The starting design was a 94-residue minibinder that sat against a FERM domain-containing protein from Streptomyces, touching it with a sheet, a loop and part of a helix.

Target sequence: MPSKFVTPDPQEIVNALGVEPETTGETQTTVNLVDVTGEDLTFSYDAVGQSVTVRWCTPSGKVLLNMFREGAILLRVQEGDGETRLVVEFETGDTSGELRVQVFPEVSITETSLFS

Starting binder: HVEVRVREIELEEVAPGYLIARVTADINGERQRAKLFLKKVDGRWKVFGGIVGLSREERREARRQIAEVINRLAPELLRKMREEGVDTYTYELQ

Predicted complex (target, then binder):
Amino acid sequence: MPSKFVTPDPQEIVNALGVEPETTGETQTTVNLVDVTGEDLTFSYDAVGQSVTVRWCTPSGKVLLNMFREGAILLRVQEGDGETRLVVEFETGDTSGELRVQVFPEVSITETSLFS
Amino acid sequence: HVEVRVREIELEEVAPGYLIARVTADINGERQRAKLFLKKVDGRWKVFGGIVGLSREERREARRQIAEVINRLAPELLRKMREEGVDTYTYELQ
Repeated sequence: MPSKFVTPDPQEIVNALGVEPETTGETQTTVNLVDVTGEDLTFSYDAVGQSVTVRWCTPSGKVLLNMFREGAILLRVQEGDGETRLVVEFETGDTSGELRVQVFPEVSITETSLFS
Repeated sequence: HVEVRVREIELEEVAPGYLIARVTADINGERQRAKLFLKKVDGRWKVFGGIVGLSREERREARRQIAEVINRLAPELLRKMREEGVDTYTYELQ
């Protein structure tokens, strides 16, 4: 049976980031991270489509990052060691992966993949 | 429009120029606690993060008012933290 994409209660995102997630499509939720980061950074997820999108732009509107990933199985908010981040775990066939979107102290987006 | 009265500040120094502030304040007469992120920019502490139950404009103004308090208090609080060798310090305001 396919994995379900487990996502946090929206209140968990509010508690950690002070940002209300917004429904931006039938099954898509968007978190606008401008208040947290001071940057044009948006994180979206779709629990039904099992996907995430990250968009990061300069103040002039130049796209620094625009990524879409499928196969998401877990989204969580992580606070530790002075850092605050969104973490997504992926599982797709023979691969597993992790996307980390750090919002404090610096914006940092990292992705790892493991083959098995 | 937004009236903020800061009651307590818990500062945590994460790295030079980066703090987390857990602020207890009366915001429009309601006592709230918020986790805020502080970055030192051009010699001043700039406040980031959300405050529950406020509009975007109200959050901006509340952050501005909190930033005034933080910038007034942070130099002395950070000095005390370094003298005591602690990463976290809680200060109550009158």

On the binder's sheet, Val14, Tyr18, Ile20, Phe37, Lys39 and Phe48 covered a surface that included target Val36, Gly82 and Phe104, while binder Lys35 paired with target Glu79. Target Asp35 was held by the backbone of binder Gly49 in the loop and by Arg59 and Arg63 on the binder's helix.

All structures and binding effects here came from computation rather than experiment. Each design was made from, and compared with, the best one so far, called the template.

## Design 1: p.Gly50Ile

This mutation put a branched side chain on loop residue Gly50, which had only grazed target Leu17 and Gly18. The variant was predicted to bind far less tightly than the template. No reliable bound arrangement emerged, possibly because the loop lay too close to the target to admit a side chain.

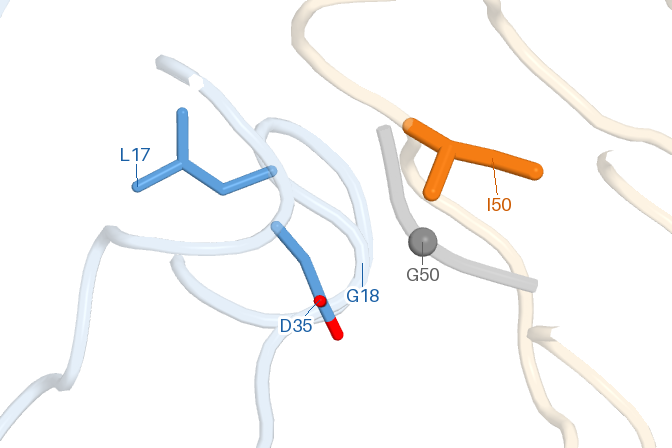
Binder p.Gly50Ile laid onto the template's pose, with the old residue gray, the new one orange, and target Leu17, Gly18 and Asp35 blue. In every panel, a dashed line is a polar contact in that particular model; the text goes by what most predictions agree on, which may be fewer bonds.

## Design 2: p.Gly49Met

Next door in the loop, Gly49 had made a backbone-to-backbone hydrogen bond with target Asp35. With methionine there, binding was expected to be much poorer. The binder could not be placed with confidence. Glycine takes little room and permits unusual backbone angles, and either property may have mattered.

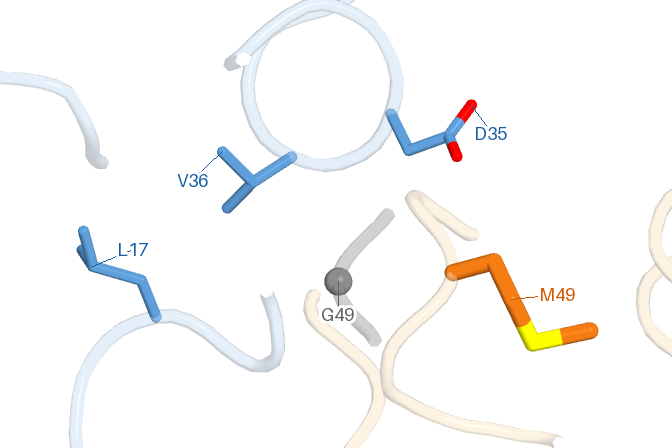
Binder p.Gly49Met beside target Leu17, Asp35 and Val36.

## Design 3: p.Tyr18Leu

Tyr18, on the binder's second strand, had rested on target Phe104, Pro105 and Glu106. Swapping in leucine gave a stronger predicted binder, which became the template.

Leu18 still lay against target Phe104 and Pro105. Binder Lys39 now touched Pro105 and moved its hydrogen bond from the target backbone at Thr37 to that at Pro105, while binder Ile20 lost its packing on the target. The smaller hydrophobic side chain may have let this edge of the sheet settle more comfortably.

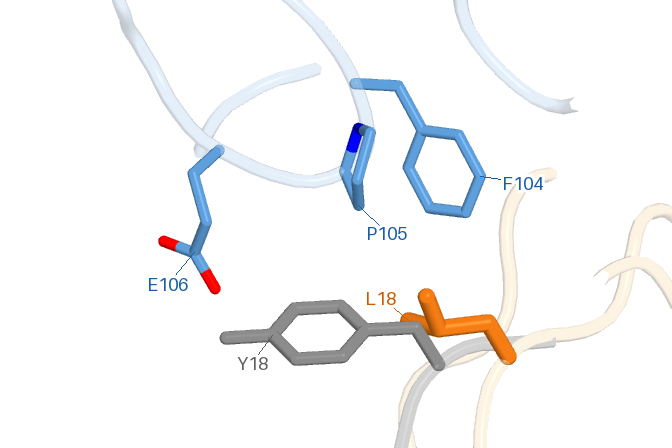
Binder p.Tyr18Leu with target Phe104, Pro105 and Glu106.

## Design 4: p.Lys39Tyr

Lys39, on the third strand, had lain along target Phe104 and Pro105 and bonded to the latter's backbone. The tyrosine variant formed a much weaker complex in the calculations, with no dependable pose. A rigid ring probably could not replace a flexible chain that offered both nonpolar contact and a charged hydrogen-bond donor.

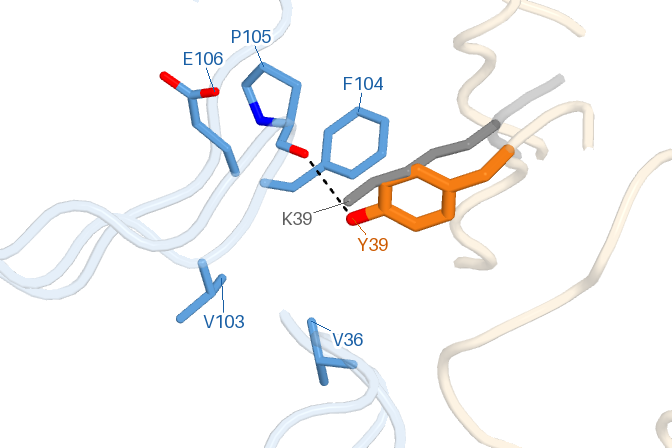
Binder p.Lys39Tyr near target Val36, Phe104, Pro105 and Glu106.

## Design 5: p.Ile20Met and p.Gly50Tyr

Ile20 on the second strand had just reached target Phe104, and loop residue Gly50 had brushed target Leu17, Gly18 and Asp35. With both mutations made, predicted binding was far poorer, and the binder's position became uncertain. Design 1 made the loss of glycine the likelier cause, although the methionine was never tested alone.

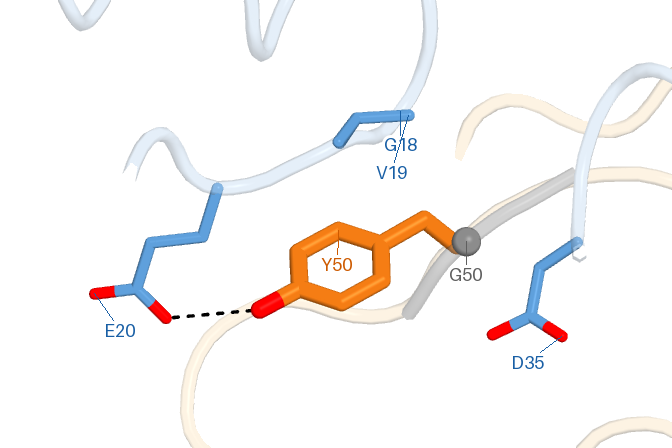
Binder p.Gly50Tyr with target Gly18, Val19, Glu20 and Asp35.

## Design 6: p.Phe37Arg

Phe37, on the third strand, had sat against target Val36, Thr84 and Phe104. Putting in arginine left the binder stronger by prediction, and this became the template, with Leu18 retained.

Arg37 kept contact with target Thr84 and Phe104, and added a salt bridge to Glu79 and hydrogen bonds to Thr84 and the backbone of Ala16. Binder Phe48 also reached target Phe104, and binder Gly50 gained a backbone hydrogen bond with target Leu17, though binder Lys39 stopped packing against target Pro105. Arginine seemed to suit a mixed site, its stem covering nonpolar surface and its tip serving polar groups that phenylalanine could not.

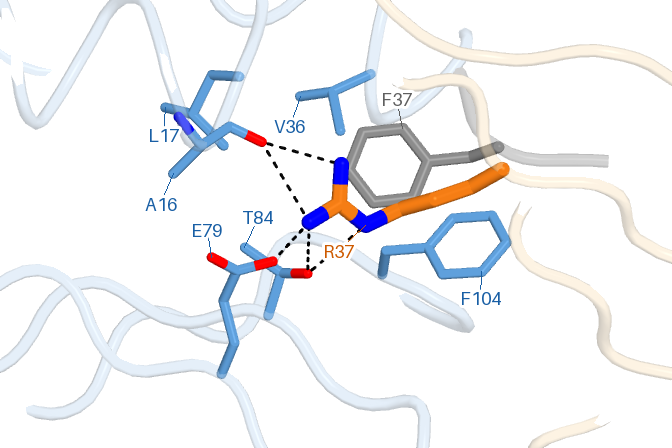
Binder p.Phe37Arg among target Ala16, Val36, Glu79, Thr84 and Phe104.

## Design 7: p.Arg56Glu and p.Glu92Pro

Helix residue Arg56 had skimmed target Asn32, while Glu92 on the fifth strand had no lasting target contact. The double variant was modelled as binding less tightly than the template.

Glu56 only grazed target Val34. Binder Gly50 lost its bond to target Leu17, and binder Arg59 its packing against target Asp35. Negative charge near that aspartate or a proline disturbing the sheet could each have been responsible.

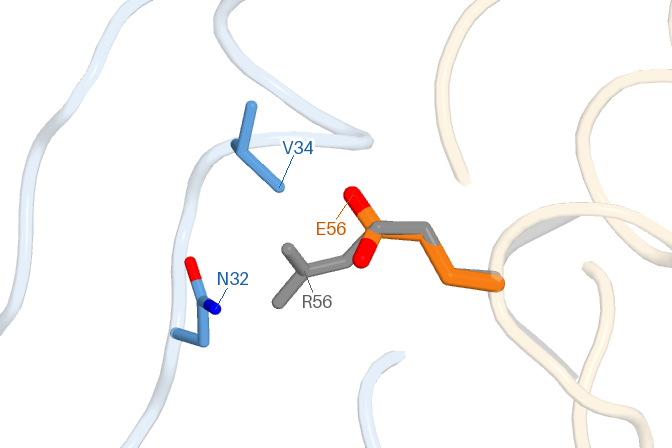
Binder p.Arg56Glu near target Asn32 and Val34.

## Design 8: p.Asn71Glu and p.Lys80Arg

Neither Asn71 nor Lys80, both on the binder's helix, had consistently touched the target. Once both were mutated, binding was expected to be far poorer, and no trustworthy pose was found. The contacts did not explain this.

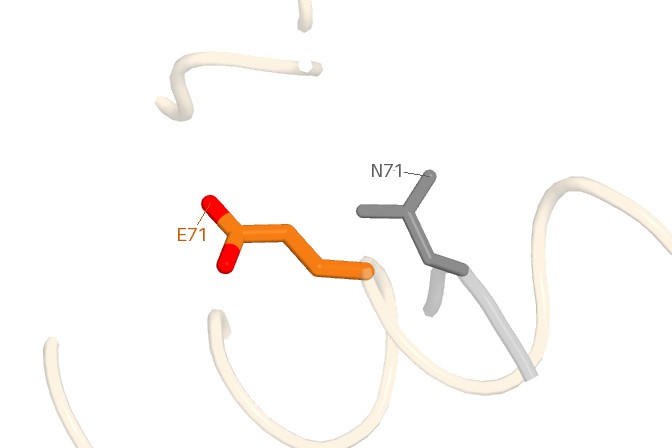
Binder p.Asn71Glu, with no target residue close enough to draw.

## Design 9: p.Gln32Arg and p.Ala34Leu

Gln32 and Ala34 lay on the binder's third strand, without any regular partner on the target. Swapping in arginine and leucine produced a stronger computed binder, so both joined Leu18 and Arg37 in the template.

Neither new residue made steady contact with the target either. They may have stabilized the strand carrying binder Lys35, Arg37 and Lys39, but the contacts offered no explanation, and neither mutation could be credited alone.

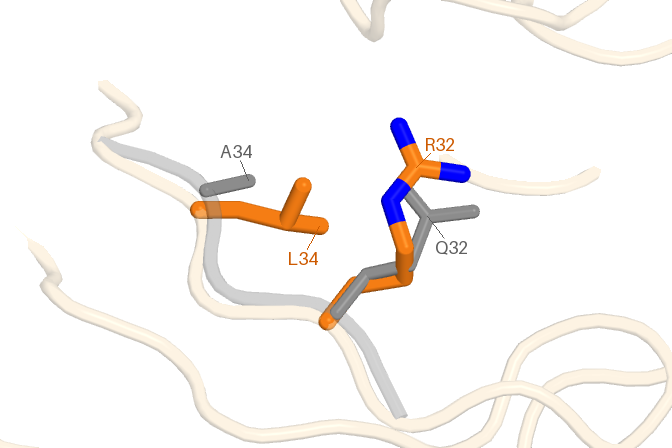
Binder p.Gln32Arg and p.Ala34Leu, with no target residue near enough to show.

## Design 10: p.Val52Tyr

Loop residue Val52 had lightly touched target Val14, Gly18 and Glu20. The tyrosine variant was predicted to hold the target less tightly than the template did. Its ring did settle against target Val14, so the added contact apparently failed to repay the cost of fitting a bulky group there.

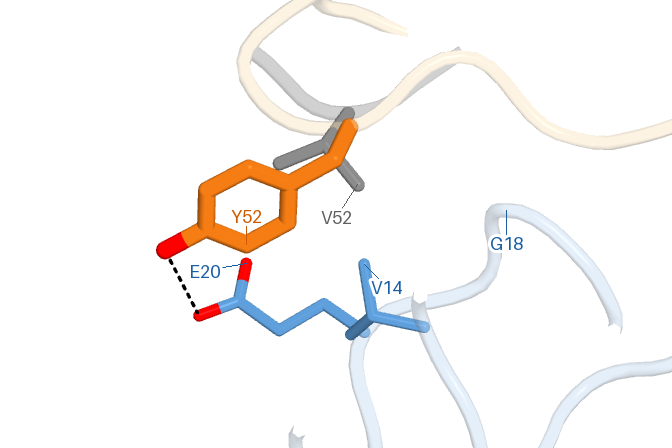
Binder p.Val52Tyr with target Val14, Gly18 and Glu20.

## Design 11: p.Arg63Gln

Arg63, on the helix, had leaned on target Asp35 and formed a salt bridge with it. With glutamine in its place, computed binding was much poorer.

Gln63 had no stable contact with the target. The backbone bonds from binder Gly50 and Ile51 to target Leu17 and Gly18 also disappeared, although binder Val52 gained contact with target Val14, Gly18 and Val19. This suggested that the salt bridge had also helped keep the loop aligned.

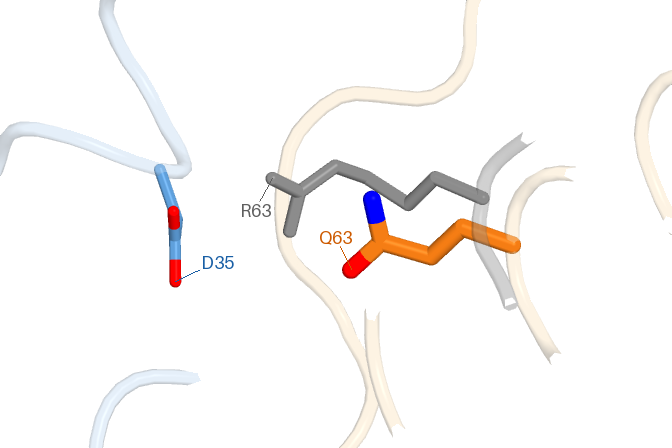
Binder p.Arg63Gln and target Asp35.

## Design 12: p.Gly50Arg

In this template, the backbone of loop residue Gly50 had been hydrogen-bonded to that of target Leu17. Introducing arginine left a far weaker predicted binder with no well-defined placement. Even a flexible side chain seemed unwelcome where the two backbones met.

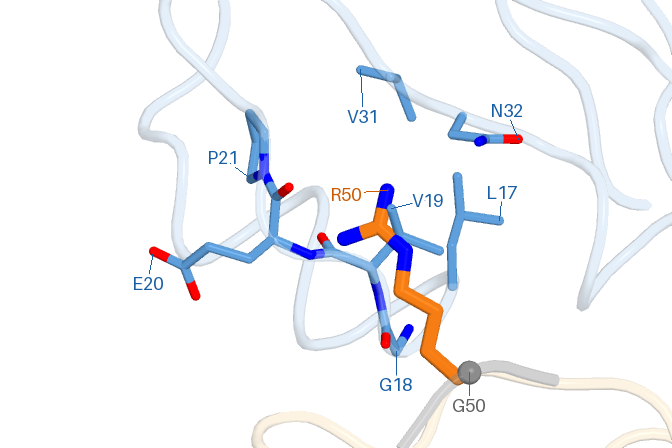
Binder p.Gly50Arg laid onto the template's pose, near target Leu17 through Pro21, Val31 and Asn32.

## Design 13: p.Phe48Tyr and p.Ile51Met

Phe48 on the fourth strand had covered target Val36, Thr37 and Phe104, and loop residue Ile51 had shared a backbone hydrogen bond with target Gly18. The resulting complex was predicted to be less tight than the template's.

Both new residues kept those interactions, so the contacts left the loss unexplained. Burying the tyrosine hydroxyl might have been costly, or methionine might have supported the loop less well than branched isoleucine.

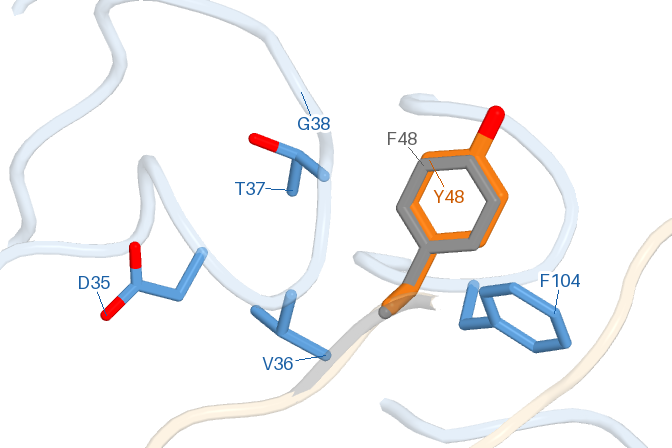
Binder p.Phe48Tyr with target Asp35, Val36, Thr37, Gly38 and Phe104.

## Design 14: p.Arg63Asp

This mutation reversed the charge of helix residue Arg63, a salt-bridge partner of target Asp35. Binding was expected to be far poorer, and the model found no convincing pose. Aspartate probably added repulsion to the loss of the bridge. Together with Design 11, this pointed to a need for a long, positive side chain.

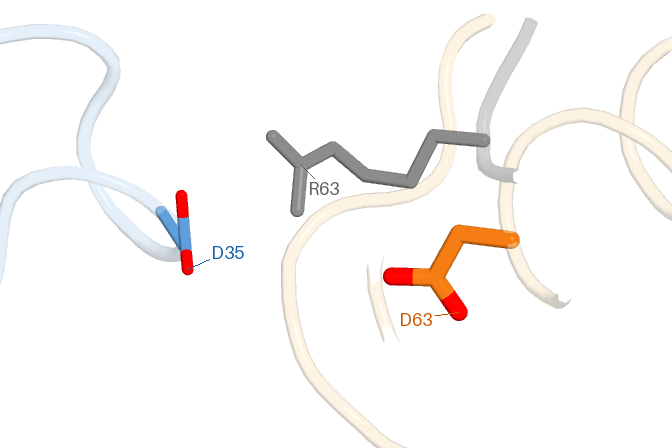
Binder p.Arg63Asp and target Asp35.

## Design 15: p.Val52Phe

Val52 in the loop had made only glancing contact with target Val14, Gly18 and Glu20. Swapping in phenylalanine made the binder much weaker in the prediction. The ring lay against target Val14 and Glu20. Since tyrosine had also lost ground, aromatic bulk looked a likelier problem than the hydroxyl.

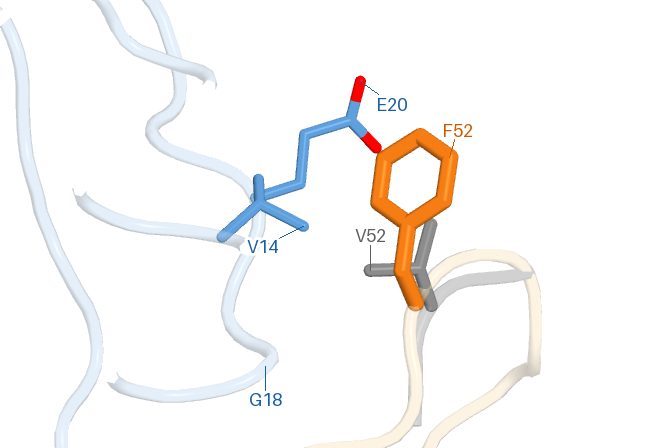
Binder p.Val52Phe with target Val14, Gly18 and Glu20.

## Design 16: p.Gly50Pro

Proline replaced Gly50, the loop's backbone partner for target Leu17. This variant was computed to bind far less tightly and could not be positioned reliably. Proline restricts the backbone and lacks an amide hydrogen, but the similar results with other replacements suggested that losing glycine's small size or flexibility was enough.

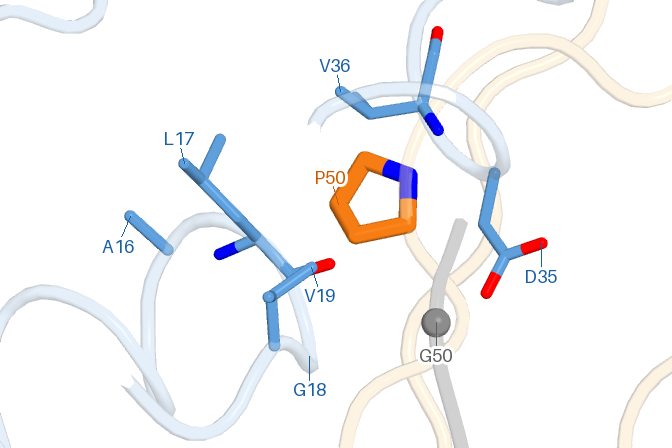
Binder p.Gly50Pro laid onto the template's pose, beside target Ala16 through Val19, Asp35 and Val36.

## Design 17: p.Lys35Arg and p.Arg37Phe

On the third strand, Lys35 and Arg37 had both paired with target Glu79, and Arg37 had also engaged target Ala16, Thr84 and Phe104. With these mutations, the second restoring the original residue, predicted binding was poorer.

Arg35 kept the salt bridge and touched target Ala16, while Phe37 returned to target Val36, Thr84 and Phe104. Binder Phe48 traded contact with target Phe104 for Gly38. An arginine at 35 apparently could not replace the polar network at 37, though its own effect was not isolated.

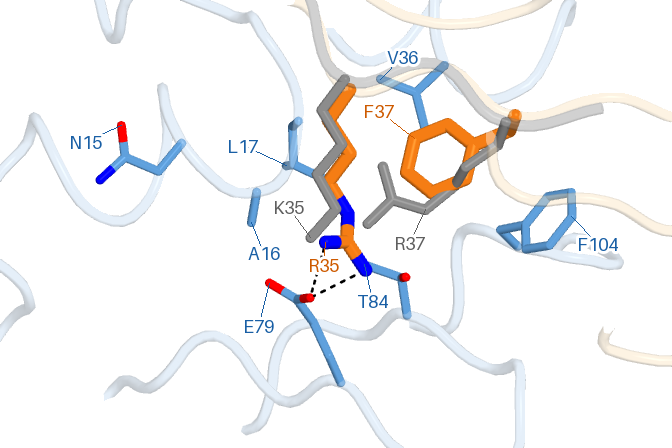
Binder p.Lys35Arg and p.Arg37Phe among target Ala16, Val36, Glu79, Thr84 and Phe104.

## Design 18: p.Gly49Tyr

Loop residue Gly49 had bonded to target Asp35 through the backbone. Substituting tyrosine left a much weaker modelled binder.

Tyr49 nevertheless kept that bond, added hydrogen bonds to the target backbone at Val14 and Asn15, and rested on target Leu17 and Gly18. These contacts did not account for the loss. As with methionine in Design 2, accommodating a side chain may have strained the loop.

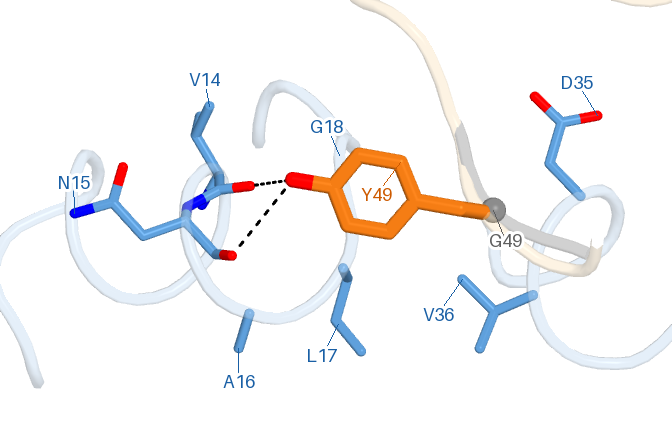
Binder p.Gly49Tyr with target Val14 through Gly18, Asp35 and Val36.

## The overall picture

Design 9 was the best, and was predicted to bind far better than the starting design. It carried p.Tyr18Leu, p.Gln32Arg, p.Ala34Leu and p.Phe37Arg.

Final binder: HVEVRVREIELEEVAPGLLIARVTADINGERRRLKLRLKKVDGRWKVFGGIVGLSREERREARRQIAEVINRLAPELLRKMREEGVDTYTYELQ

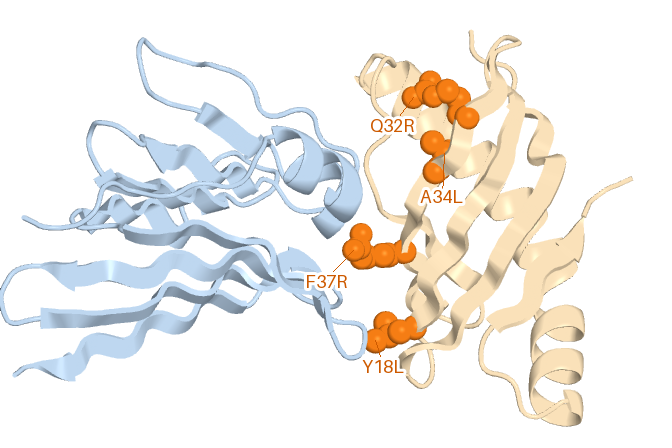
The whole final complex, with the target pale blue, the binder pale orange and the side chains that differ from the start as orange spheres.

The predictions favored a binder that met the target's acidic residues with long, positive side chains: Lys35 and Arg37 at target Glu79, Arg59 and Arg63 at target Asp35, and Lys39 at target Glu106. They favored leucine over tyrosine at binder position 18, against target Phe104 and Pro105, with binder Phe48 covering target Val36, Thr37 and Phe104. Binder Arg32 and Leu34 helped as a pair, without steady target contact.

In the binder's loop, the backbone carried the interface, with Gly49, Gly50 and Ile51 bonding to target Asp35, Leu17 and Gly18, respectively. The predictions favored keeping both glycines, and argued against aromatic rings at binder position 52, tyrosine at 39, and removing or reversing the charge at 63. Bulkier loop residues lowered predicted binding even when they touched more of the target.